Recognition of a DUF2007 domain by a nanobody

A helix that mixes small and greasy side chains with charged ones poses a problem for any binder, which must cover the nonpolar surface without stranding the charges beside it. The site studied here, on a DUF2007 domain-containing protein from Flavobacteriales, offered such a helix together with a neighboring strand. All structures and changes in binding described below were computed, and none was measured.

Target sequence: MNTSEYSKIYEGNFVLITRIKSELESNGINPIIKDEGESQRLAGYGSLNQGFQEIYVNNEELDKALAIVEVVKAEMEADS

Starting nanobody sequence: QVQLVESGGGLVQAGGSLRLSCTASGRTSGLRMMAWFRQAPGKEREFLATVIVRDGEAYYMDSVKGRFTISRDKGKNTVYLQMDSLKPEDTAVYYCTAKEGPYGEFDYWGQGTQVTVSS

Co-folded model of the target and the binder:
Amino acid sequence: MNTSEYSKIYEGNFVLITRIKSELESNGINPIIKDEGESQRLAGYGSLNQGFQEIYVNNEELDKALAIVEVVKAEMEADS
Amino acid sequence: QVQLVESGGGLVQAGGSLRLSCTASGRTSGLRMMAWFRQAPGKEREFLATVIVRDGEAYYMDSVKGRFTISRDKGKNTVYLQMDSLKPEDTAVYYCTAKEGPYGEFDYWGQGTQVTVSS
């Protein structure tokens, strides 16, 4: 997988990441989720960023993924 | 580098319609999407709808789906928001926005146009 072909589109807590991931997959987009805190926990370090994750998508899907993220973000804000 | 100018706002009776326009000028070739937000007095800005510049696909908040339509004039860097079945709670300043970067907030914002829906 060529990492120069991927872009970060979102970062946030597990709840936000899970909903965005689900919506992207429903639209045929398979994102990559990075959990920086998990790497630190597996290496034996604590992390203040527990539950903080990042979403990456292939640049070919970038524009559609960004639009989906904006809708999901806005819907979650409306539900709070 | 990019300037957005909204127009078409005004006063309308409940149940009526308005069509907002937004024209982008400057270095527009890098824009990925354009969107409409609104802000009612005392409330936070609210995303409404977005359109992808490359292919014209549109995405909507459920709250406006079926009443509002975002569209794009491919040749003129112009985005529209057709608002039908307007309600007093739609009263707000409407902002045109545009995004270049793949992450973060919308990069460019217009000055806004006032829409007032009387009961």

Residues are numbered sequentially along each chain, without an antibody numbering scheme. In the starting model, the binder's CDR1, CDR2 and framework lay along the target helix from Leu62 to Glu75, while CDR3 also reached the strand from Lys8 to Glu11. Each edit was made to the parent sequence, meaning the best design up to that point.

1. Next to the parent sequence, the Tyr103Arg variant was predicted to bind about equally well. In CDR3, Tyr103 had lain along the target strand from Lys8 to Glu11, hydrogen bonding to Glu11. Arginine kept only Lys8 and Ile9 and brought its positive charge near that of Lys8. These contacts did not explain why the edit cost so little, and it was not kept.

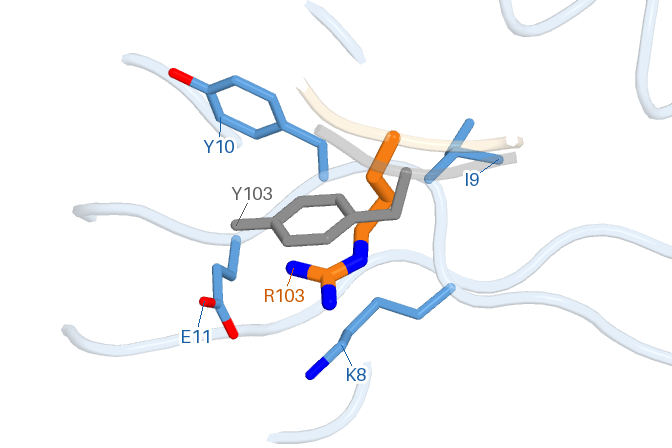
Tyr103Arg beside target Lys8, Ile9, Tyr10 and Glu11, with the old side chain gray, the new one orange and the target's residues blue. The close-ups each come from a single predicted structure, whose polar contacts are dashed; the text goes by what most predictions agree on, which may be fewer bonds.

2. In simulations of the complex, the Ile52Arg variant was predicted to bind far less favorably than the parent sequence. Ile52, in CDR2, had nestled against target Asp63, Lys64 and Ala67, whereas the variant could not be placed on the target with any certainty. A long, charged side chain probably fitted poorly over the small alanine and next to a lysine. Isoleucine stayed.

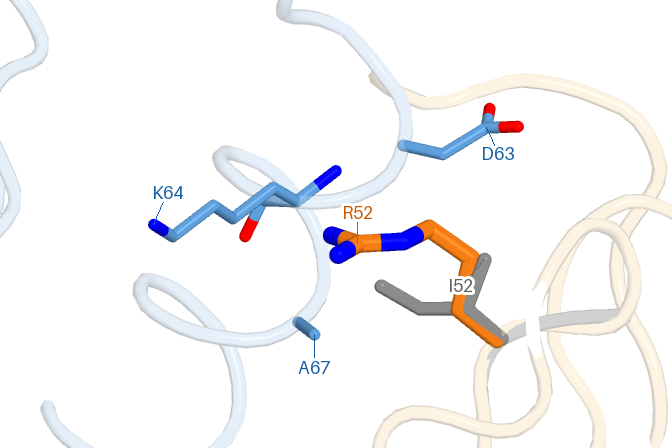
Ile52Arg, laid onto the parent's pose, with target Asp63, Lys64 and Ala67.

3. The predicted affinity of the Tyr103Phe variant was higher than that of the parent sequence. Removing the hydroxyl gave up the hydrogen bond to target Glu11, but the ring still covered Lys8 through Glu11. That bond was apparently dispensable, as can happen when a polar group gains no more from its partner than it would from water. This variant became the parent sequence.

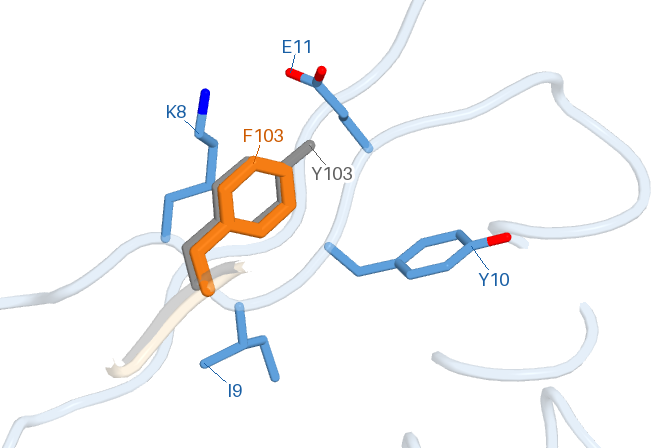
Tyr103Phe with target Lys8, Ile9, Tyr10 and Glu11.

4. Under Arg54Tyr, the computed affinity moved downward. The CDR2 arginine had formed a salt bridge with target Asp63, which tyrosine only grazed. The lost charge pair may have mattered, or the rigid ring may have suited this acidic spot poorly. The edit was discarded.

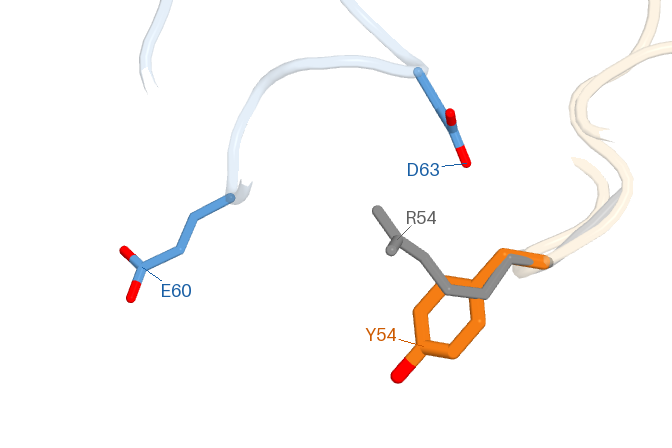
Arg54Tyr with target Glu60 and Asp63.

5. In the Gly101Ser variant, the modelled interaction was strengthened. Both residues at this CDR3 position merely brushed target Leu66, although binder Arg32 now rested against target Asp63. The benefit was presumably indirect: serine allows fewer backbone conformations than glycine and may have steadied the loop. This variant became the parent sequence, carrying Phe103 and Ser101.

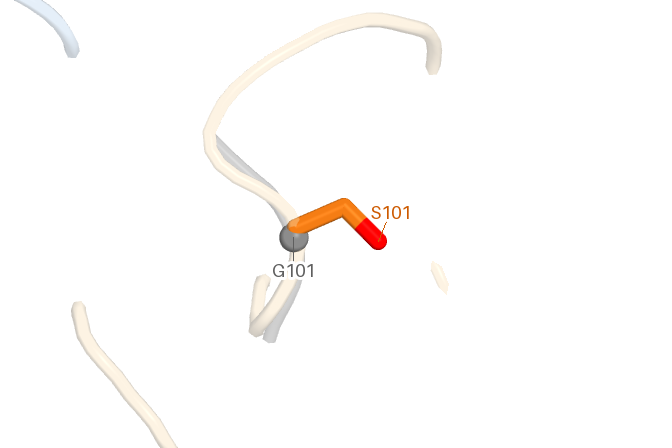
Gly101Ser, with no target residue close enough to be drawn.

6. The Arg54Leu variant was expected to bind about as well as the parent sequence. In this parent's model, Arg54 only skimmed target Glu60 and Asp63. Leucine stayed in slight contact with Asp63, and binder Met61 gained contact with target Val71. A positive charge thus seemed optional here, so charge alone may not have explained the tyrosine result, which came from a different parent. Arginine was retained.

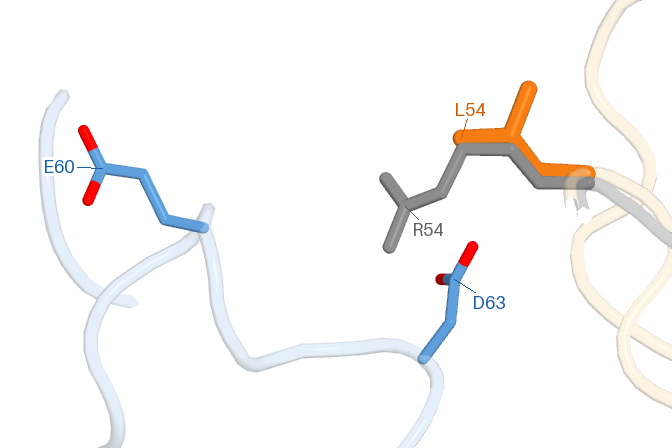
Arg54Leu with target Glu60 and Asp63.

7. The Met33Ile variant was predicted to bind more favorably than the parent sequence. In CDR1, methionine had touched target Leu66, Ala67 and Glu70, while isoleucine kept to the nonpolar Leu66 and Ala67. Binder Arg32 also took up contact with Leu66 as binder Lys99 let it go. A shorter, branched side chain plausibly fitted this greasy patch with less flexibility to surrender. Ile33 joined Ser101 and Phe103 in the new parent sequence.

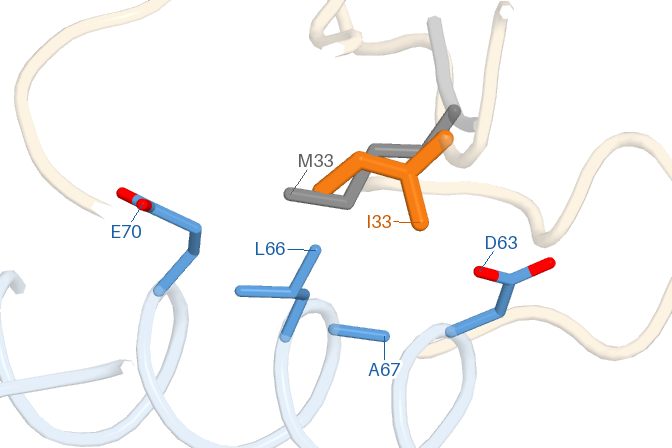
Met33Ile with target Asp63, Leu66, Ala67 and Glu70.

8. The Ile52His variant's predicted affinity was far lower than that of the parent sequence. Histidine kept target Asp63 but lost Lys64 and Ala67, and the salt bridge from binder Arg54 to Asp63, present in this parent, disappeared. A flat, polar ring seemed no better suited than arginine to a place filled by compact hydrocarbon. The edit was dropped.

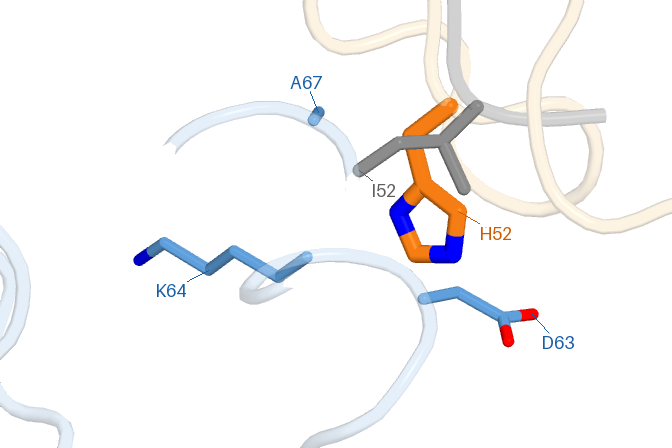
Ile52His with target Asp63, Lys64 and Ala67.

9. Under Ile52Leu, the computed affinity hardly moved. Leucine held target Asp63 and Lys64, though contact with Ala67 and the binder's Arg54 salt bridge both lapsed. Since histidine had also lost those two, they alone could not account for its large penalty. The likelier requirement was an aliphatic side chain of about this size. The parent sequence was unchanged.

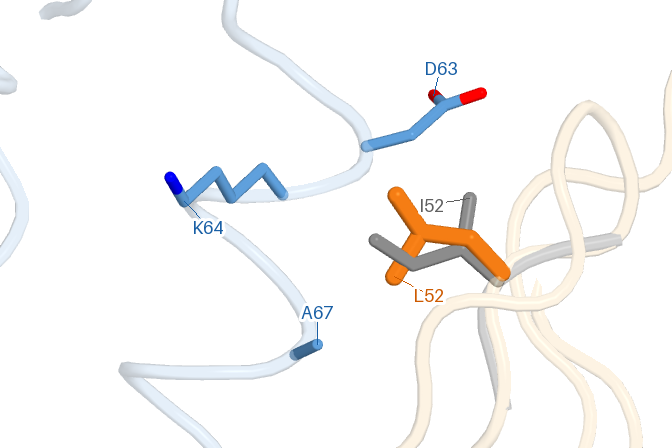
Ile52Leu with target Asp63, Lys64 and Ala67.

10. In the Phe106Val variant, the modelled interaction was essentially preserved. The CDR3 phenylalanine had leaned on target Glu70, while valine made no lasting contact with the target. The binder's Arg54 salt bridge was lost, but so was a like-charge approach of binder Asp62 to target Glu75. Either the changes offset one another or the ring contributed little. The edit was not adopted.

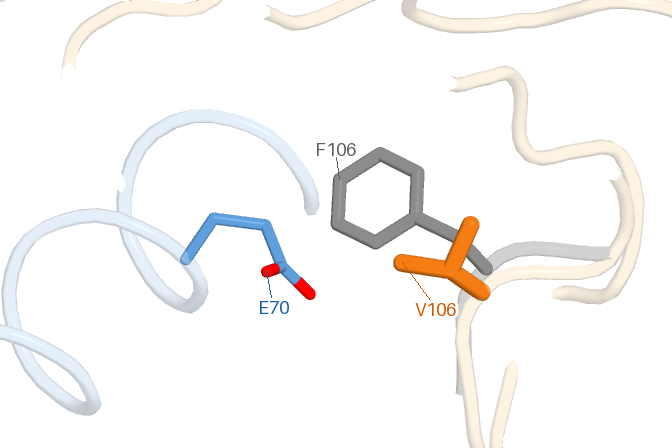
Phe106Val with target Glu70.

11. Next to the parent sequence, the Glu57Thr variant was predicted to bind equally well, or nearly so. Glu57, in CDR2, had made only glancing contact with target Lys64, and threonine had no consistent partner. Opposite charges that meet so loosely probably contribute little. Glutamate remained.

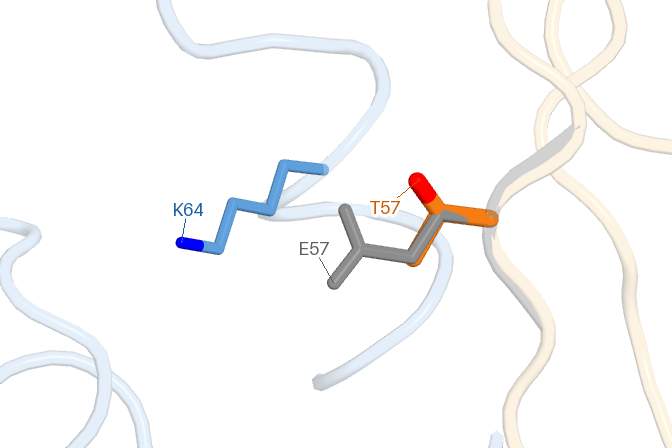
Glu57Thr with target Lys64.

12. In simulations, the Tyr59Met variant was predicted to bind about as favorably as the parent sequence. The CDR2 tyrosine had covered target Ala67 and Ile68. Methionine kept both and reached Lys64, which also formed a salt bridge with binder Glu57. A flexible nonpolar chain could apparently replace the ring, but the added contacts brought no clear gain, and the edit was set aside.

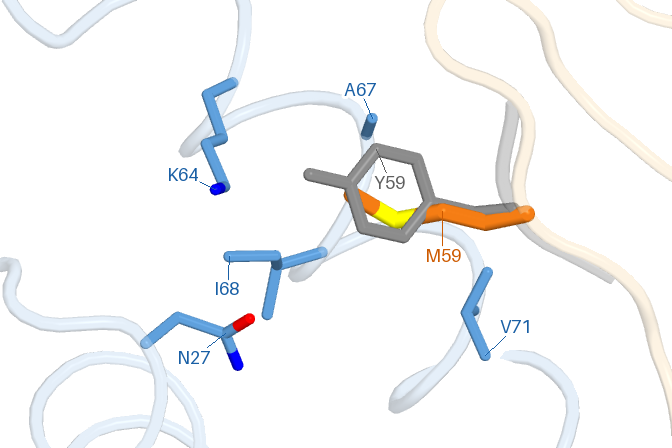
Tyr59Met with target Asn27, Lys64, Ala67, Ile68 and Val71.

13. The expected affinity of the Phe106Trp variant was about the same as that of the parent sequence. Tryptophan lay against target Glu70, as phenylalanine had, and added a hydrogen bond to it. With both smaller and larger residues tolerated, this position appeared to be of minor importance. Phenylalanine was kept.

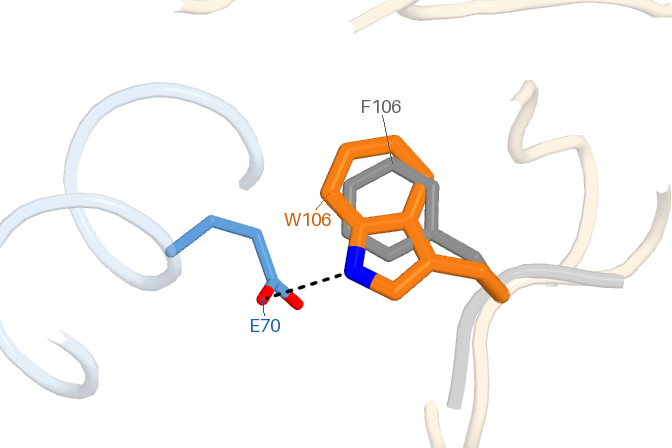
Phe106Trp with target Glu70.

14. Under Ile33Leu, the predicted affinity stayed roughly level. Leucine covered target Leu66 and Ala67 just as isoleucine had, while binder Lys99 again replaced Arg32 against Leu66. That exchange was therefore unlikely to explain the earlier gain over methionine, which seemed to come from a compact, branched side chain. Isoleucine remained in the parent sequence.

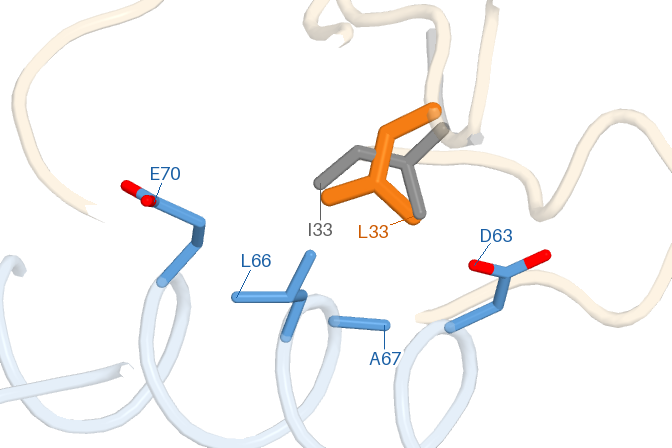
Ile33Leu with target Asp63, Leu66, Ala67 and Glu70.

15. In the Phe103Leu variant, the computed interaction was largely preserved. Leucine lay along target Lys8, Ile9 and Tyr10 but no longer reached Glu11. The strand apparently needed no aromatic partner, and the two wholly nonpolar residues fared best of those tried here. The edit was not carried forward.

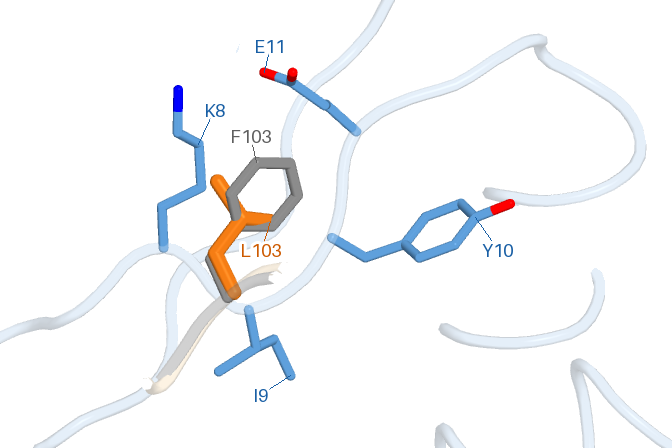
Phe103Leu with target Lys8, Ile9, Tyr10 and Glu11.

16. The Glu57Leu variant was predicted to bind about as well as the parent sequence. Like threonine, leucine gave up the faint contact with target Lys64 and found no other. Charged, polar and nonpolar residues thus fared alike, as would be expected at the rim of an interface. The parent sequence stood.

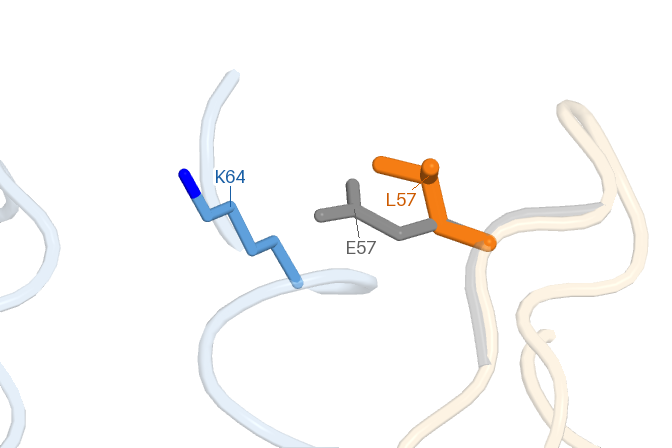
Glu57Leu with target Lys64.

The best design combined Met33Ile, Gly101Ser and Tyr103Phe. It was predicted to bind far better than the starting nanobody, and its interface was modelled with confidence.

Final sequence: QVQLVESGGGLVQAGGSLRLSCTASGRTSGLRIMAWFRQAPGKEREFLATVIVRDGEAYYMDSVKGRFTISRDKGKNTVYLQMDSLKPEDTAVYYCTAKESPFGEFDYWGQGTQVTVSS

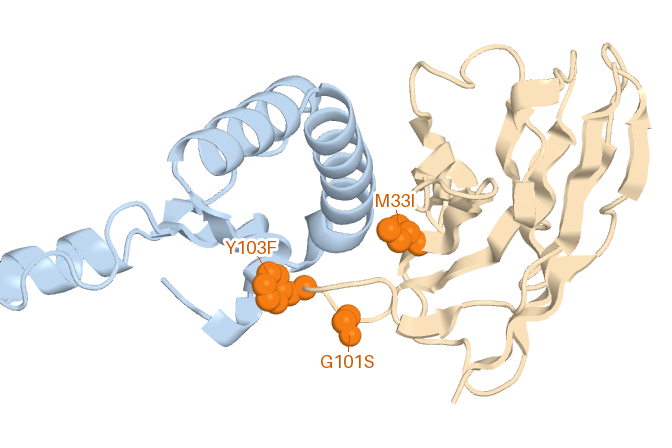
The final complex, with the target pale blue, the binder pale orange and the side chains that differ from the start as orange spheres.

The predictions favored compact nonpolar coverage of the target helix: isoleucine or leucine at binder position 33, over Leu66 and Ala67, and at position 52, beside Asp63 and Lys64. They favored phenylalanine or leucine at position 103, against the strand, and serine over glycine at 101. The binder's Arg32, which formed a salt bridge with target Asp63, and its Phe47, Thr50, Met61 and Pro102 also carried the modelled interface but were never varied. Positions 57, 59 and 106 tolerated the replacements tried, and added hydrogen bonds or salt bridges brought no clear predicted benefit. The choices to avoid were tyrosine at position 54 and, above all, arginine or histidine at position 52.